# Designing a minibinder against a DUF4387 domain-containing protein

The surface covered by the binder on this DUF4387 domain-containing protein consisted of several β-strands and a short helical turn. It offered a patch of leucine, valine, phenylalanine and alanine side chains, accompanied by positively charged arginines and lysines.

Target sequence: MSKLVELASTIRSKNAGVDHITFDILFSDPAAYEQVKASHVLTPERVAGLYHVAPERVVRFVTFDPARAIKFTIRRDQPSGSPGEGDVMGSQQYAPLLDLEVSG

Starting 71-residue minibinder: SEEEKELLSEAVDIMHEAIKNGIDIETREFREYLVKVLKKKFPSFSDEEIEKKLERLFAFYNPDSDDYLLN

The two are predicted to dock like this:
């Protein structure tokens, strides 16, 4: 078992428009990319559960082989920059991904 | 083609290293640098061909765009 943060080269999140957050998991090692894909540690259902959102709020989930990357997008409860929002750029929302256990 | 796949893999390696180091890959300066490096390593492709092949990669990193899903 490896943690996702040990296999990915970069894990990041960013605002997408005013009401979505996009997450990128980037891999420099092709073998690590294939391992993560085959493990199914990242699926629309798993990320919905991880972020405690209804499945329909995972509005995009894609594996993009040319970039050795996995991207998904979640619709926010509140627009970015709303009063009380502590992460106005959305750049800190990836933290729950770091310790995901990946088989293999 | 195999050479095209090698070019794209090299581009991805360079982009990912830049992101890891906090470099803004969305700037014109970075895009021009990437094309220059790739042209040197893959001289059979013109600058225009390289720029075209990179379009989907740059679209992928744009959080507001789905253009990378187009052919």
């Amino acid at each position: 078992m490896s943690k996702l943060v040990e296999l990915a080269s970069t894990i990041r999140s960013k605002n997408a428009g005013v009401d979505h957050i996009t997450f990128d998991i980037l891999f420099s090692d092709p073998a690590a990319y294939e391992q993560v894909k085959a493990s199914h540690v990242l699926t629309p259902e798993r990320v919905a559960g991880l972020y405690h959102v209804a499945p329909e709020r995972v509005v995009r989930f894609v594996t993009f082989d040319p970039a050795r990357a996995i991207k998904f997008t979640i619709r926010r409860d509140q627009p970015s920059g709303s009063p009380g929002e502590g992460d106005v750029m959305g750049s800190q929302q990836y933290a729950p991904l770091l310790d995901l256990e990946v088989s293999g | 083609s195999e050479e095209e796949k090698e070019l794209l893999s090299e581009a991805v390696d360079i982009m990912h290293e830049a992101i890891k180091n906090g470099i803004d890959i969305e700037t014109r300066e970075f895009r021009e640098y990437l094309v220059k490096v790739l042209k040197k390593k893959f001289p059979s492709f013109s600058d225009e061909e390289i720029e075209k092949k990179l379009e989907r990669l740059f679209a992928f990193y744009n959080p507001d765009s789905d253009d990378y899903l187009l052919n």

In the starting model, the binder's first helix placed Ser9 and Asp13 against target Arg68, and His16 and Ile19 against target Leu26. Its third helix brought Arg56, Leu57, Phe60 and Tyr61 to the nonpolar patch, and its tail reached target Arg60 through Asp66.

All structures and shifts in binding described here were computed, not measured. Each mutant was built on, and compared with, the best design so far, called the current lead.

## Phe60→Arg/Tyr61→Leu

Phe60→Arg/Tyr61→Leu was predicted to weaken binding. Binder Phe60 had nestled among target Phe64, Ala67, Ala69 and Lys71, while binder Tyr61 lay against target Leu26. The mutant could not be placed reliably, so its contacts were unknown. Putting a charge in a largely nonpolar site was a plausible cost.

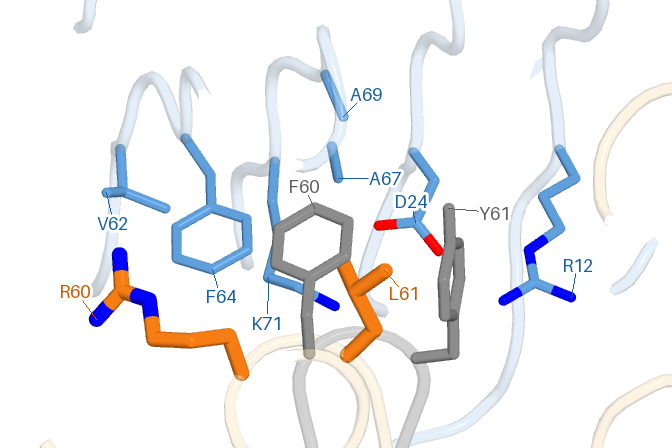
Phe60→Arg/Tyr61→Leu laid onto the earlier pose, with old side chains gray, new ones orange, and target residues including Phe64, Ala67 and Lys71 blue. The close-ups each come from a single predicted structure, whose polar contacts are dashed; the text goes by what most predictions agree on, which may be fewer bonds.

## Ser9→Asp/Val12→Ala

Ser9→Asp/Val12→Ala was predicted to strengthen binding and became the current lead. At binder position 9, a hydrogen bond to target Arg68 became a salt bridge. The smaller Ala12 kept contact with target Ala67 but no longer reached Arg68, and binder Asp64 lost a hydrogen bond to the backbone of target Gly17. Charge pairing may have outweighed these losses, although neither change was tested alone.

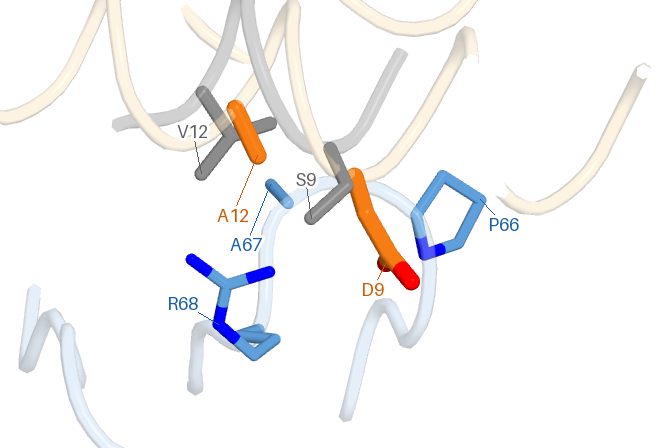
Ser9→Asp/Val12→Ala beside target Pro66, Ala67 and Arg68.

## Asp9→Trp/Ala12→Phe

With Asp9→Trp/Ala12→Phe, the modelled interaction got much weaker. No dependable structure of the complex emerged. Tryptophan could not reproduce the salt bridge to target Arg68, and phenylalanine may have been too large for the space beside target Ala67.

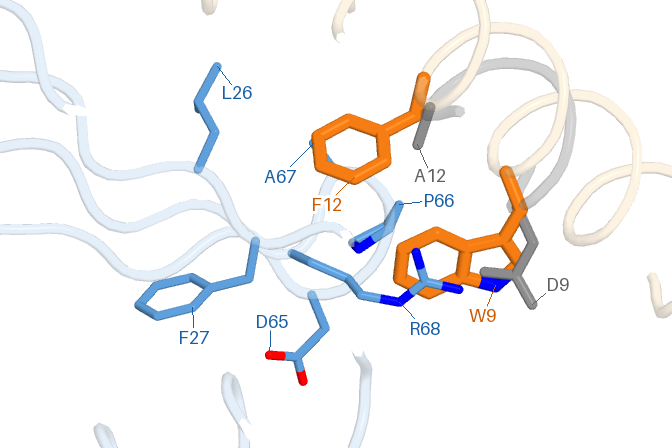
Asp9→Trp/Ala12→Phe near target Leu26, Pro66, Ala67 and Arg68.

## Asp13→Glu/His16→Glu

The Asp13→Glu/His16→Glu mutant ranked far lower, and its position on the target was uncertain. Binder Asp13 had formed a salt bridge with target Arg68. Binder His16 had rested against target Leu26 and Phe27 while hydrogen bonding to the backbone of target Ala67. Glutamate preserved the charge at position 13, but at position 16 it offered neither a ring nor a hydrogen bond donor, perhaps the greater loss.

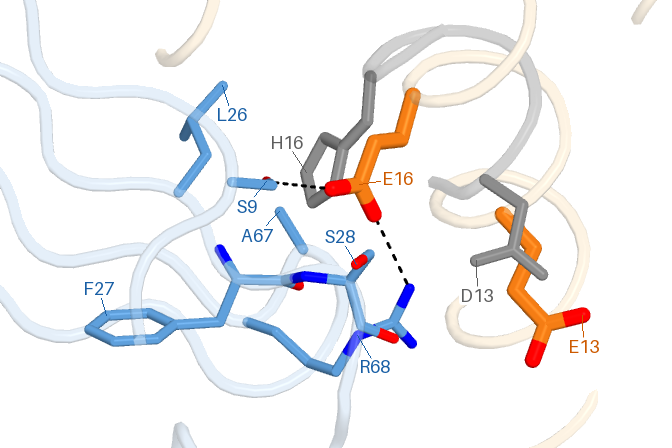
Asp13→Glu/His16→Glu with target Leu26, Phe27, Ala67 and Arg68.

## His16→Phe/Pro63→Asp

His16→Phe/Pro63→Asp was predicted to bind much worse and gave no trustworthy arrangement. Phenylalanine retained a ring but could not make histidine's hydrogen bond to target Ala67, suggesting that shape alone was insufficient. Replacing binder Pro63, which had leaned on target Lys14, could also have contributed.

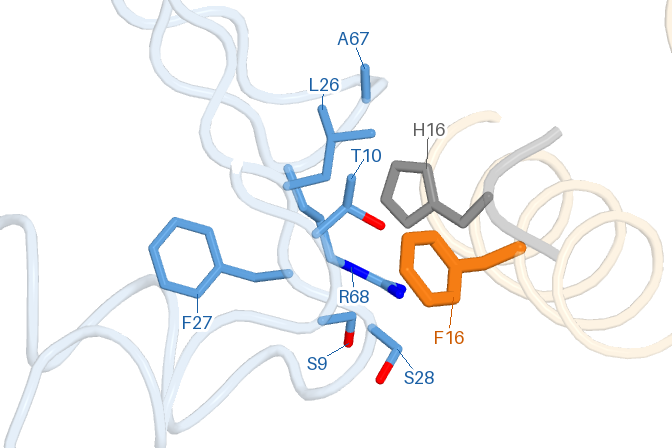
His16→Phe among target Leu26, Phe27, Ala67 and Arg68.

## Asp66→Glu/Leu69→Lys

Asp66→Glu/Leu69→Lys ranked lower than the current lead. Binder Glu66 kept the salt bridge to target Arg60, whereas Lys69 lost leucine's faint contact with target Val62. Binder Phe60 gained contact with that valine, and binder Pro63 parted from target Lys14. These mixed shifts did not clearly explain the result.

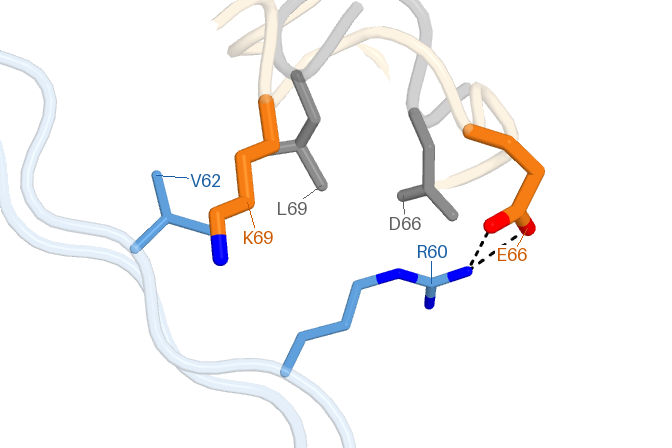
Asp66→Glu/Leu69→Lys beside target Arg60 and Val62.

## Asp9→Phe/Asp13→Phe

Asp9→Phe/Asp13→Phe was predicted to weaken binding greatly. Both binder aspartates had formed salt bridges with target Arg68. The new contacts could not be established, but exchanging two acids for bulky neutral rings probably left that arginine poorly matched.

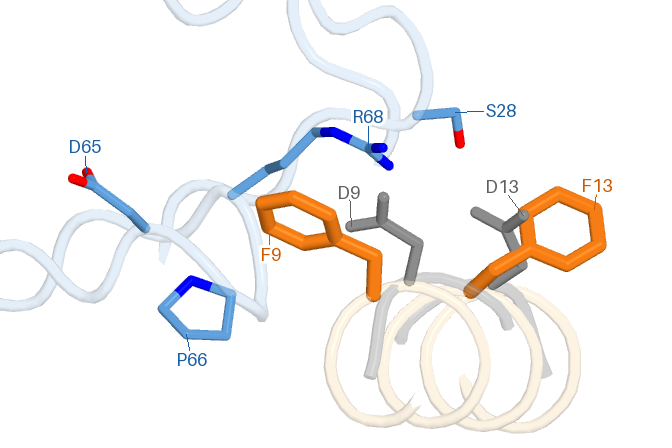
Asp9→Phe/Asp13→Phe with target Ser28, Pro66 and Arg68.

## Ile14→Leu/Asp66→Glu/Asp67→Glu

The modelled interaction got weaker with Ile14→Leu/Asp66→Glu/Asp67→Glu. Binder positions 14 and 67 made no lasting target contact before or after. Glu66 only grazed target Arg60, giving up the salt bridge, and binder Leu57 lost contact with target Pro66. Even conservative changes thus appeared able to disturb the fit.

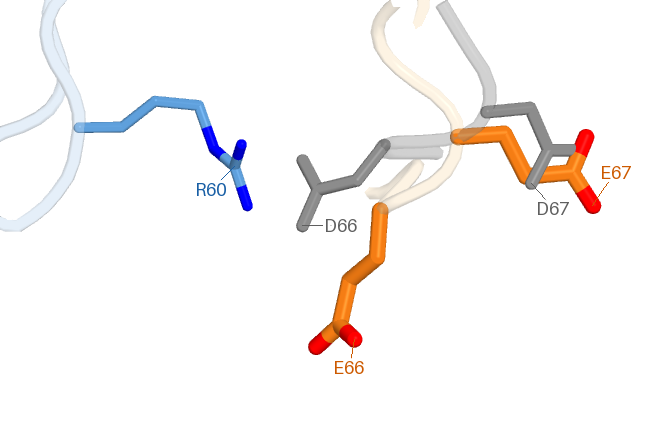
Asp66→Glu and Asp67→Glu with target Arg60.

## His16→Glu/Arg31→Met

His16→Glu/Arg31→Met ranked far lower and could not be positioned with confidence. Binder Arg31, in the second helix, had made no persistent contact with the target. Suspicion therefore fell on the loss of histidine's packing and hydrogen bond, although an effect of Met31 on the binder's fold remained possible.

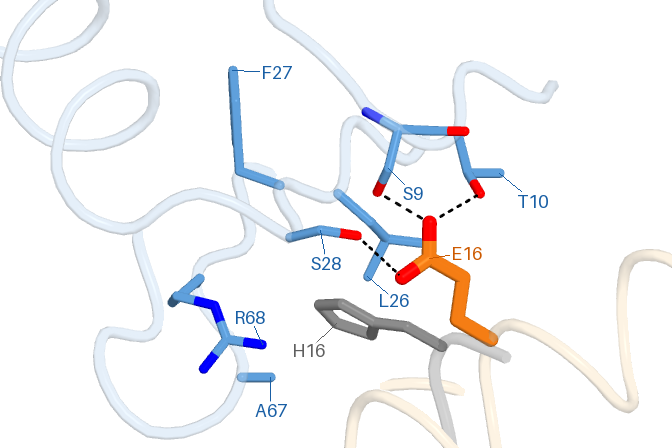
His16→Glu near target Leu26, Phe27, Ser28 and Ala67.

## Asp13→Trp/Leu69→Ala

Much weaker binding was predicted for Asp13→Trp/Leu69→Ala, whose placement was unresolved. Binder Leu69 had only brushed target Val62, so replacing the salt bridge between binder Asp13 and target Arg68 with a large neutral ring seemed the likelier cause.

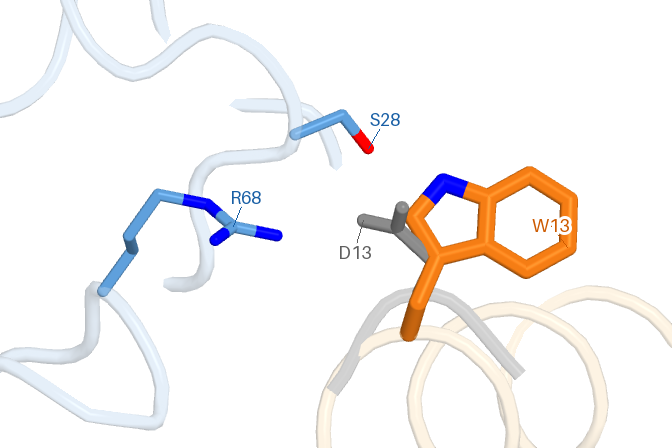
Asp13→Trp beside target Ser28 and Arg68.

## His16→Val/Glu26→Trp/Leu57→Met

His16→Val/Glu26→Trp/Leu57→Met was predicted to bind far worse, with no reliable complex to inspect. Valine lacked histidine's reach and polar atoms. Binder Leu57 had also contacted target Pro66 and Ala67, and binder Glu26 had skimmed target Lys14, so the damage could have had several sources.

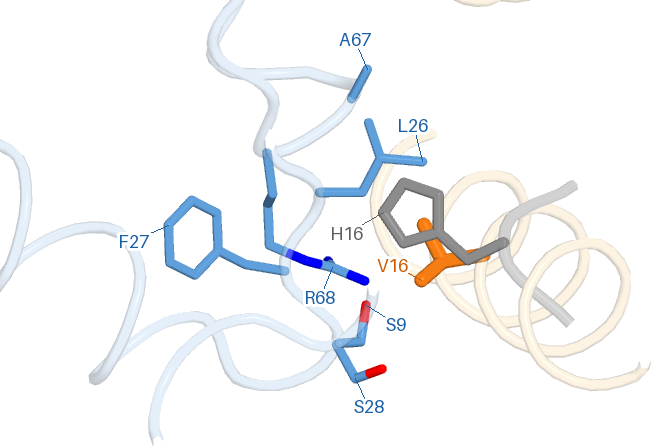
His16→Val with target Leu26, Phe27, Ala67 and Arg68.

## Asp13→Tyr/Phe60→Leu

After Asp13→Tyr/Phe60→Leu, the modelled interaction got far weaker and its geometry became uncertain. One change removed an acidic partner of target Arg68, and the other removed the ring that had covered target Phe64, Ala67 and Ala69. Both contacting helices had probably been loosened at once.

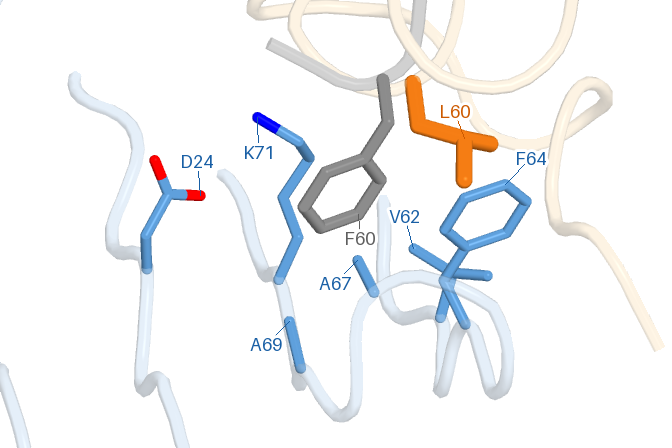
Phe60→Leu laid onto the earlier pose, among target Phe64, Ala67, Ala69 and Lys71.

## His16→Phe/Glu26→Leu/Arg56→Thr

His16→Phe/Glu26→Leu/Arg56→Thr ranked much lower and yielded no convincing placement. Phenylalanine again could not supply the hydrogen bond to target Ala67, a plausible shared cause with the earlier Phe16 mutant. Replacing binder Arg56, which had lain against target Phe64, or Glu26, which had grazed target Lys14, may have added to the cost.

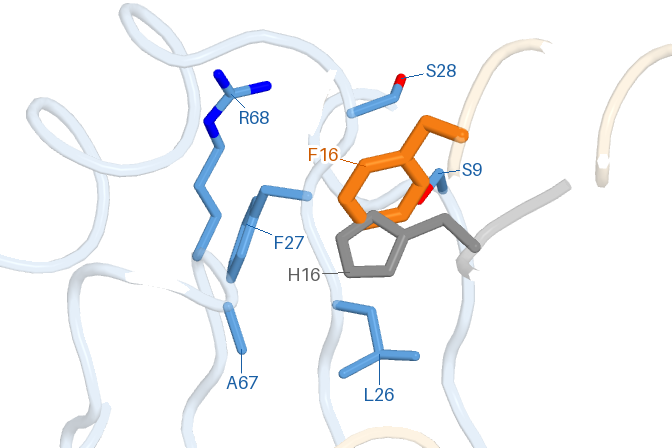
His16→Phe near target Leu26, Phe27, Ser28 and Ala67.

## Leu8→Val/Asp9→Tyr

Leu8→Val/Asp9→Tyr was predicted to weaken binding. Binder Val8 made fuller contact with target Pro66, and Tyr9 lay against target Arg68 without a salt bridge. Binder Ala12 and Leu57 lost contact with target Ala67 and Pro66, respectively, while the tail's contacts shifted. The new packing apparently did not repay these losses.

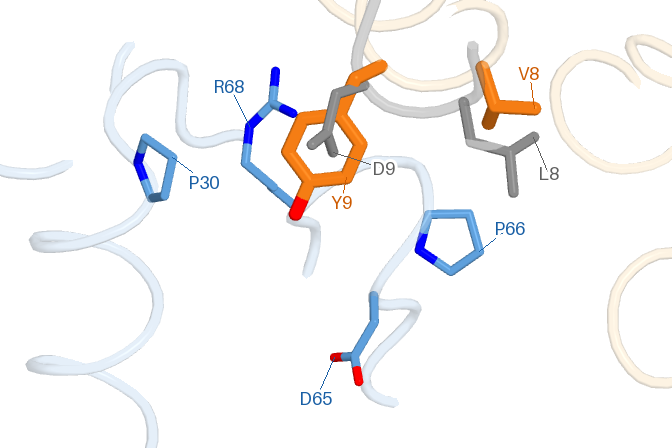
Leu8→Val/Asp9→Tyr beside target Pro30, Pro66 and Arg68.

## Leu57→Val/Asp67→Glu

Leu57→Val/Asp67→Glu was predicted to bind better, and both changes entered the current lead. Binder Val57 gave up leucine's contacts with target Pro66 and Ala67 and only brushed target Phe64. Binder position 67 still had no stable target partner. The contacts did not explain this gain.

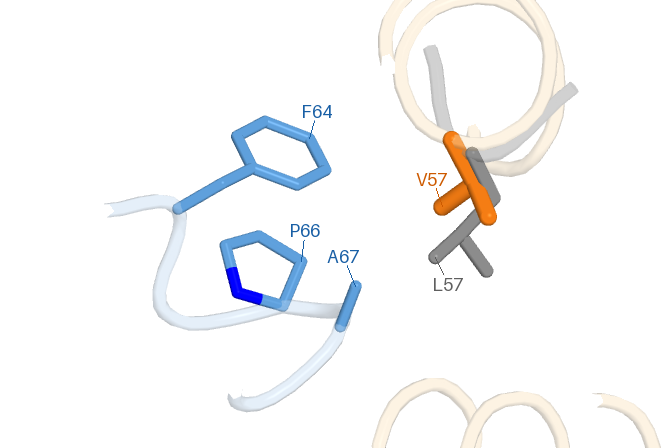
Leu57→Val with target Phe64, Pro66 and Ala67.

## Val57→Leu/Asp66→Glu/Leu70→Glu

With Val57→Leu/Asp66→Glu/Leu70→Glu, the modelled interaction got much stronger, and this mutant became the current lead. The restored Leu57 again met target Pro66 and Ala67. Binder position 66 lost its by now marginal contact with target Arg60. Binder Leu70 had rested on target Arg60 and Phe61, whereas Glu70 just reached target Phe64.

Elsewhere, binder His16, Ile19 and Leu69 gained contacts with target Arg68, Arg12 and Phe64, respectively, and binder Tyr61 lost one with target Ala67. A resettled tail and better seated helices may have produced the gain, but no single change could be credited.

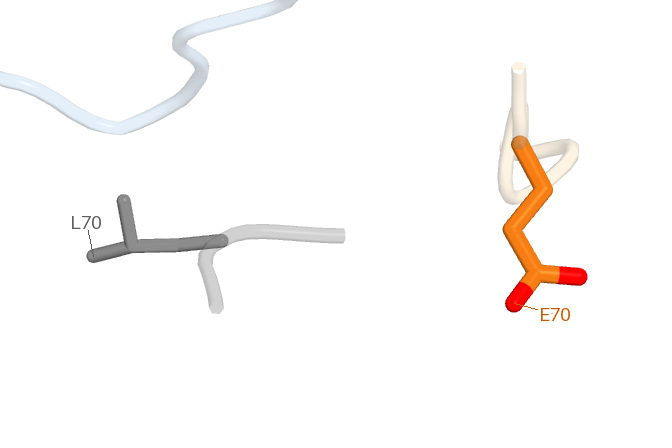
Leu70→Glu with the old binder laid onto the new pose and no target residue near enough to draw.

## Asp13→Glu/His16→Glu/Glu70→Lys

Asp13→Glu/His16→Glu/Glu70→Lys ranked far lower, and its contacts could not be assigned. Binder Glu70 had made only slight contact with target Phe64. The other two changes had already fared badly together, so disruption around target Leu26, Ala67 and Arg68 was the simplest interpretation.

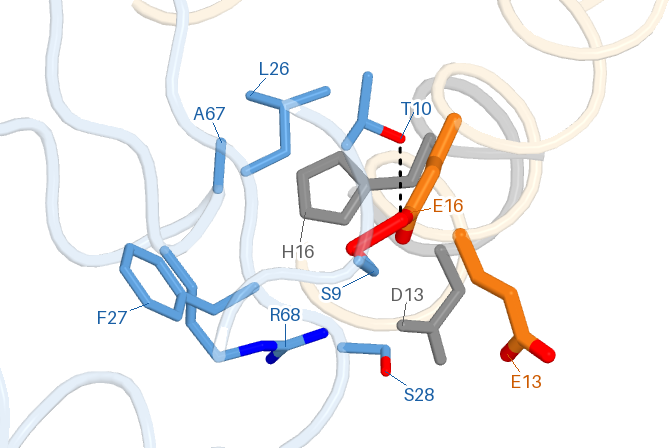
Asp13→Glu and His16→Glu among target Leu26, Phe27, Ala67 and Arg68.

## Phe60→Trp/Tyr61→Ala

The Phe60→Trp/Tyr61→Ala mutant was predicted to bind worse. Binder Trp60 kept most of phenylalanine's contacts, exchanged target Val62 for Leu26, and made a backbone hydrogen bond to target Lys71. Binder Glu26 also gained a salt bridge with target Lys14. However, Ala61 lost tyrosine's contact with target Leu26, and binder His16 drew away from target Phe27 and Arg68. The lost packing may have mattered more than the added polar contacts.

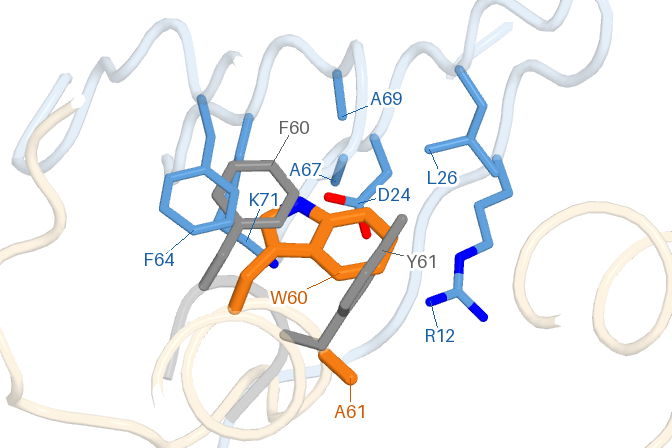
Phe60→Trp/Tyr61→Ala with target Leu26, Phe64, Ala67, Ala69 and Lys71.

## Glu6→Lys/Asp9→Ser

Glu6→Lys/Asp9→Ser was predicted to weaken binding sharply. Binder position 6 had no regular target contact in either form. Asp9 only grazed target Arg68 in the current lead, and Ser9 hydrogen bonded to it, so local contacts explained little. Binder His16 lost contact with target Phe27 and Arg68, and binder Leu57 with target Pro66, although binder Leu8 and Tyr61 gained contacts. A less negative first helix may have suited this basic region less well.

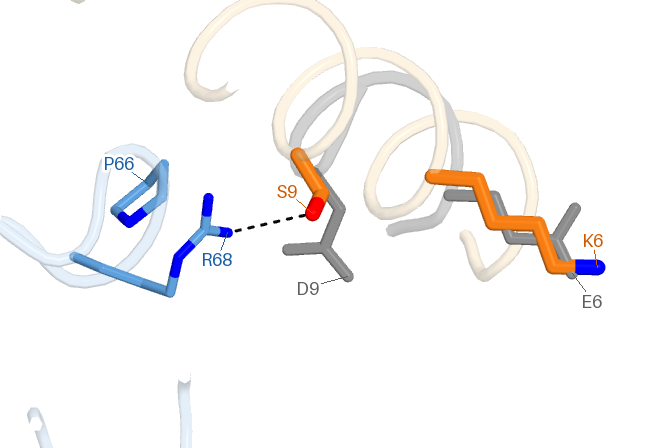
Glu6→Lys/Asp9→Ser with target Pro66 and Arg68.

## Ser9→Asp/Val12→Ala/Asp66→Glu/Asp67→Glu/Leu70→Glu

The best design overall came from the Val57→Leu/Asp66→Glu/Leu70→Glu mutant. It differed from the start at Asp9, Ala12, Glu66, Glu67 and Glu70, with position 57 back at leucine. It was predicted to bind far better than the starting design, and its interface was modelled with confidence.

Final sequence: SEEEKELLDEAADIMHEAIKNGIDIETREFREYLVKVLKKKFPSFSDEEIEKKLERLFAFYNPDSEEYLEN

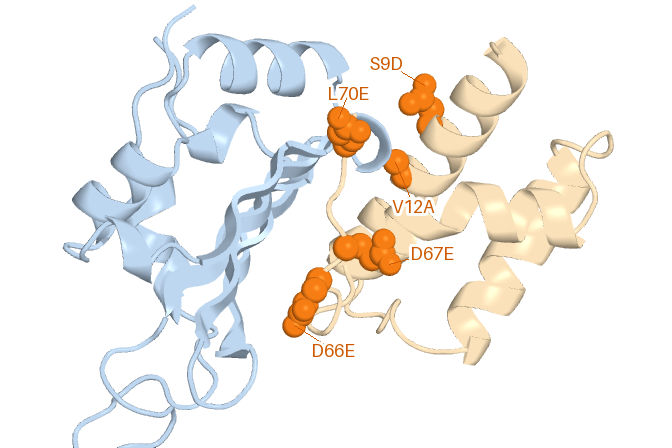
The whole final complex, with the target pale blue, the binder pale orange, and side chains that differ from the start as orange spheres.

## What the predictions favored

Because changes always came in groups, the preferences at individual positions remained inferences. In the binder's first helix, the predictions most consistently favored Asp13, paired with target Arg68, and His16, which combined packing against target Leu26 and Phe27 with a hydrogen bond to the target Ala67 backbone. Every mutant that replaced either ranked far lower. An acid at position 9 and a small residue at position 12 were favored together.

In the third helix, the predictions favored Phe60 on the nonpolar patch around target Phe64, with Tyr61 against target Leu26. Binder position 57 accepted leucine or valine, with leucine making fuller contact. Binder Ile19 and Arg56 added packing on target Leu26 and Phe64, respectively. The favored tail was acidic, yet needed no salt bridge to target Arg60. Instead, its Leu69 and Asn71 lay against target Phe64, and Asn71 hydrogen bonded to the backbone of target Thr63 and Asp65.

On the binder, the predictions argued against replacing His16, placing bulky aromatics at positions 9, 12 or 13, making the first helix more positive, or giving up either ring at positions 60 and 61.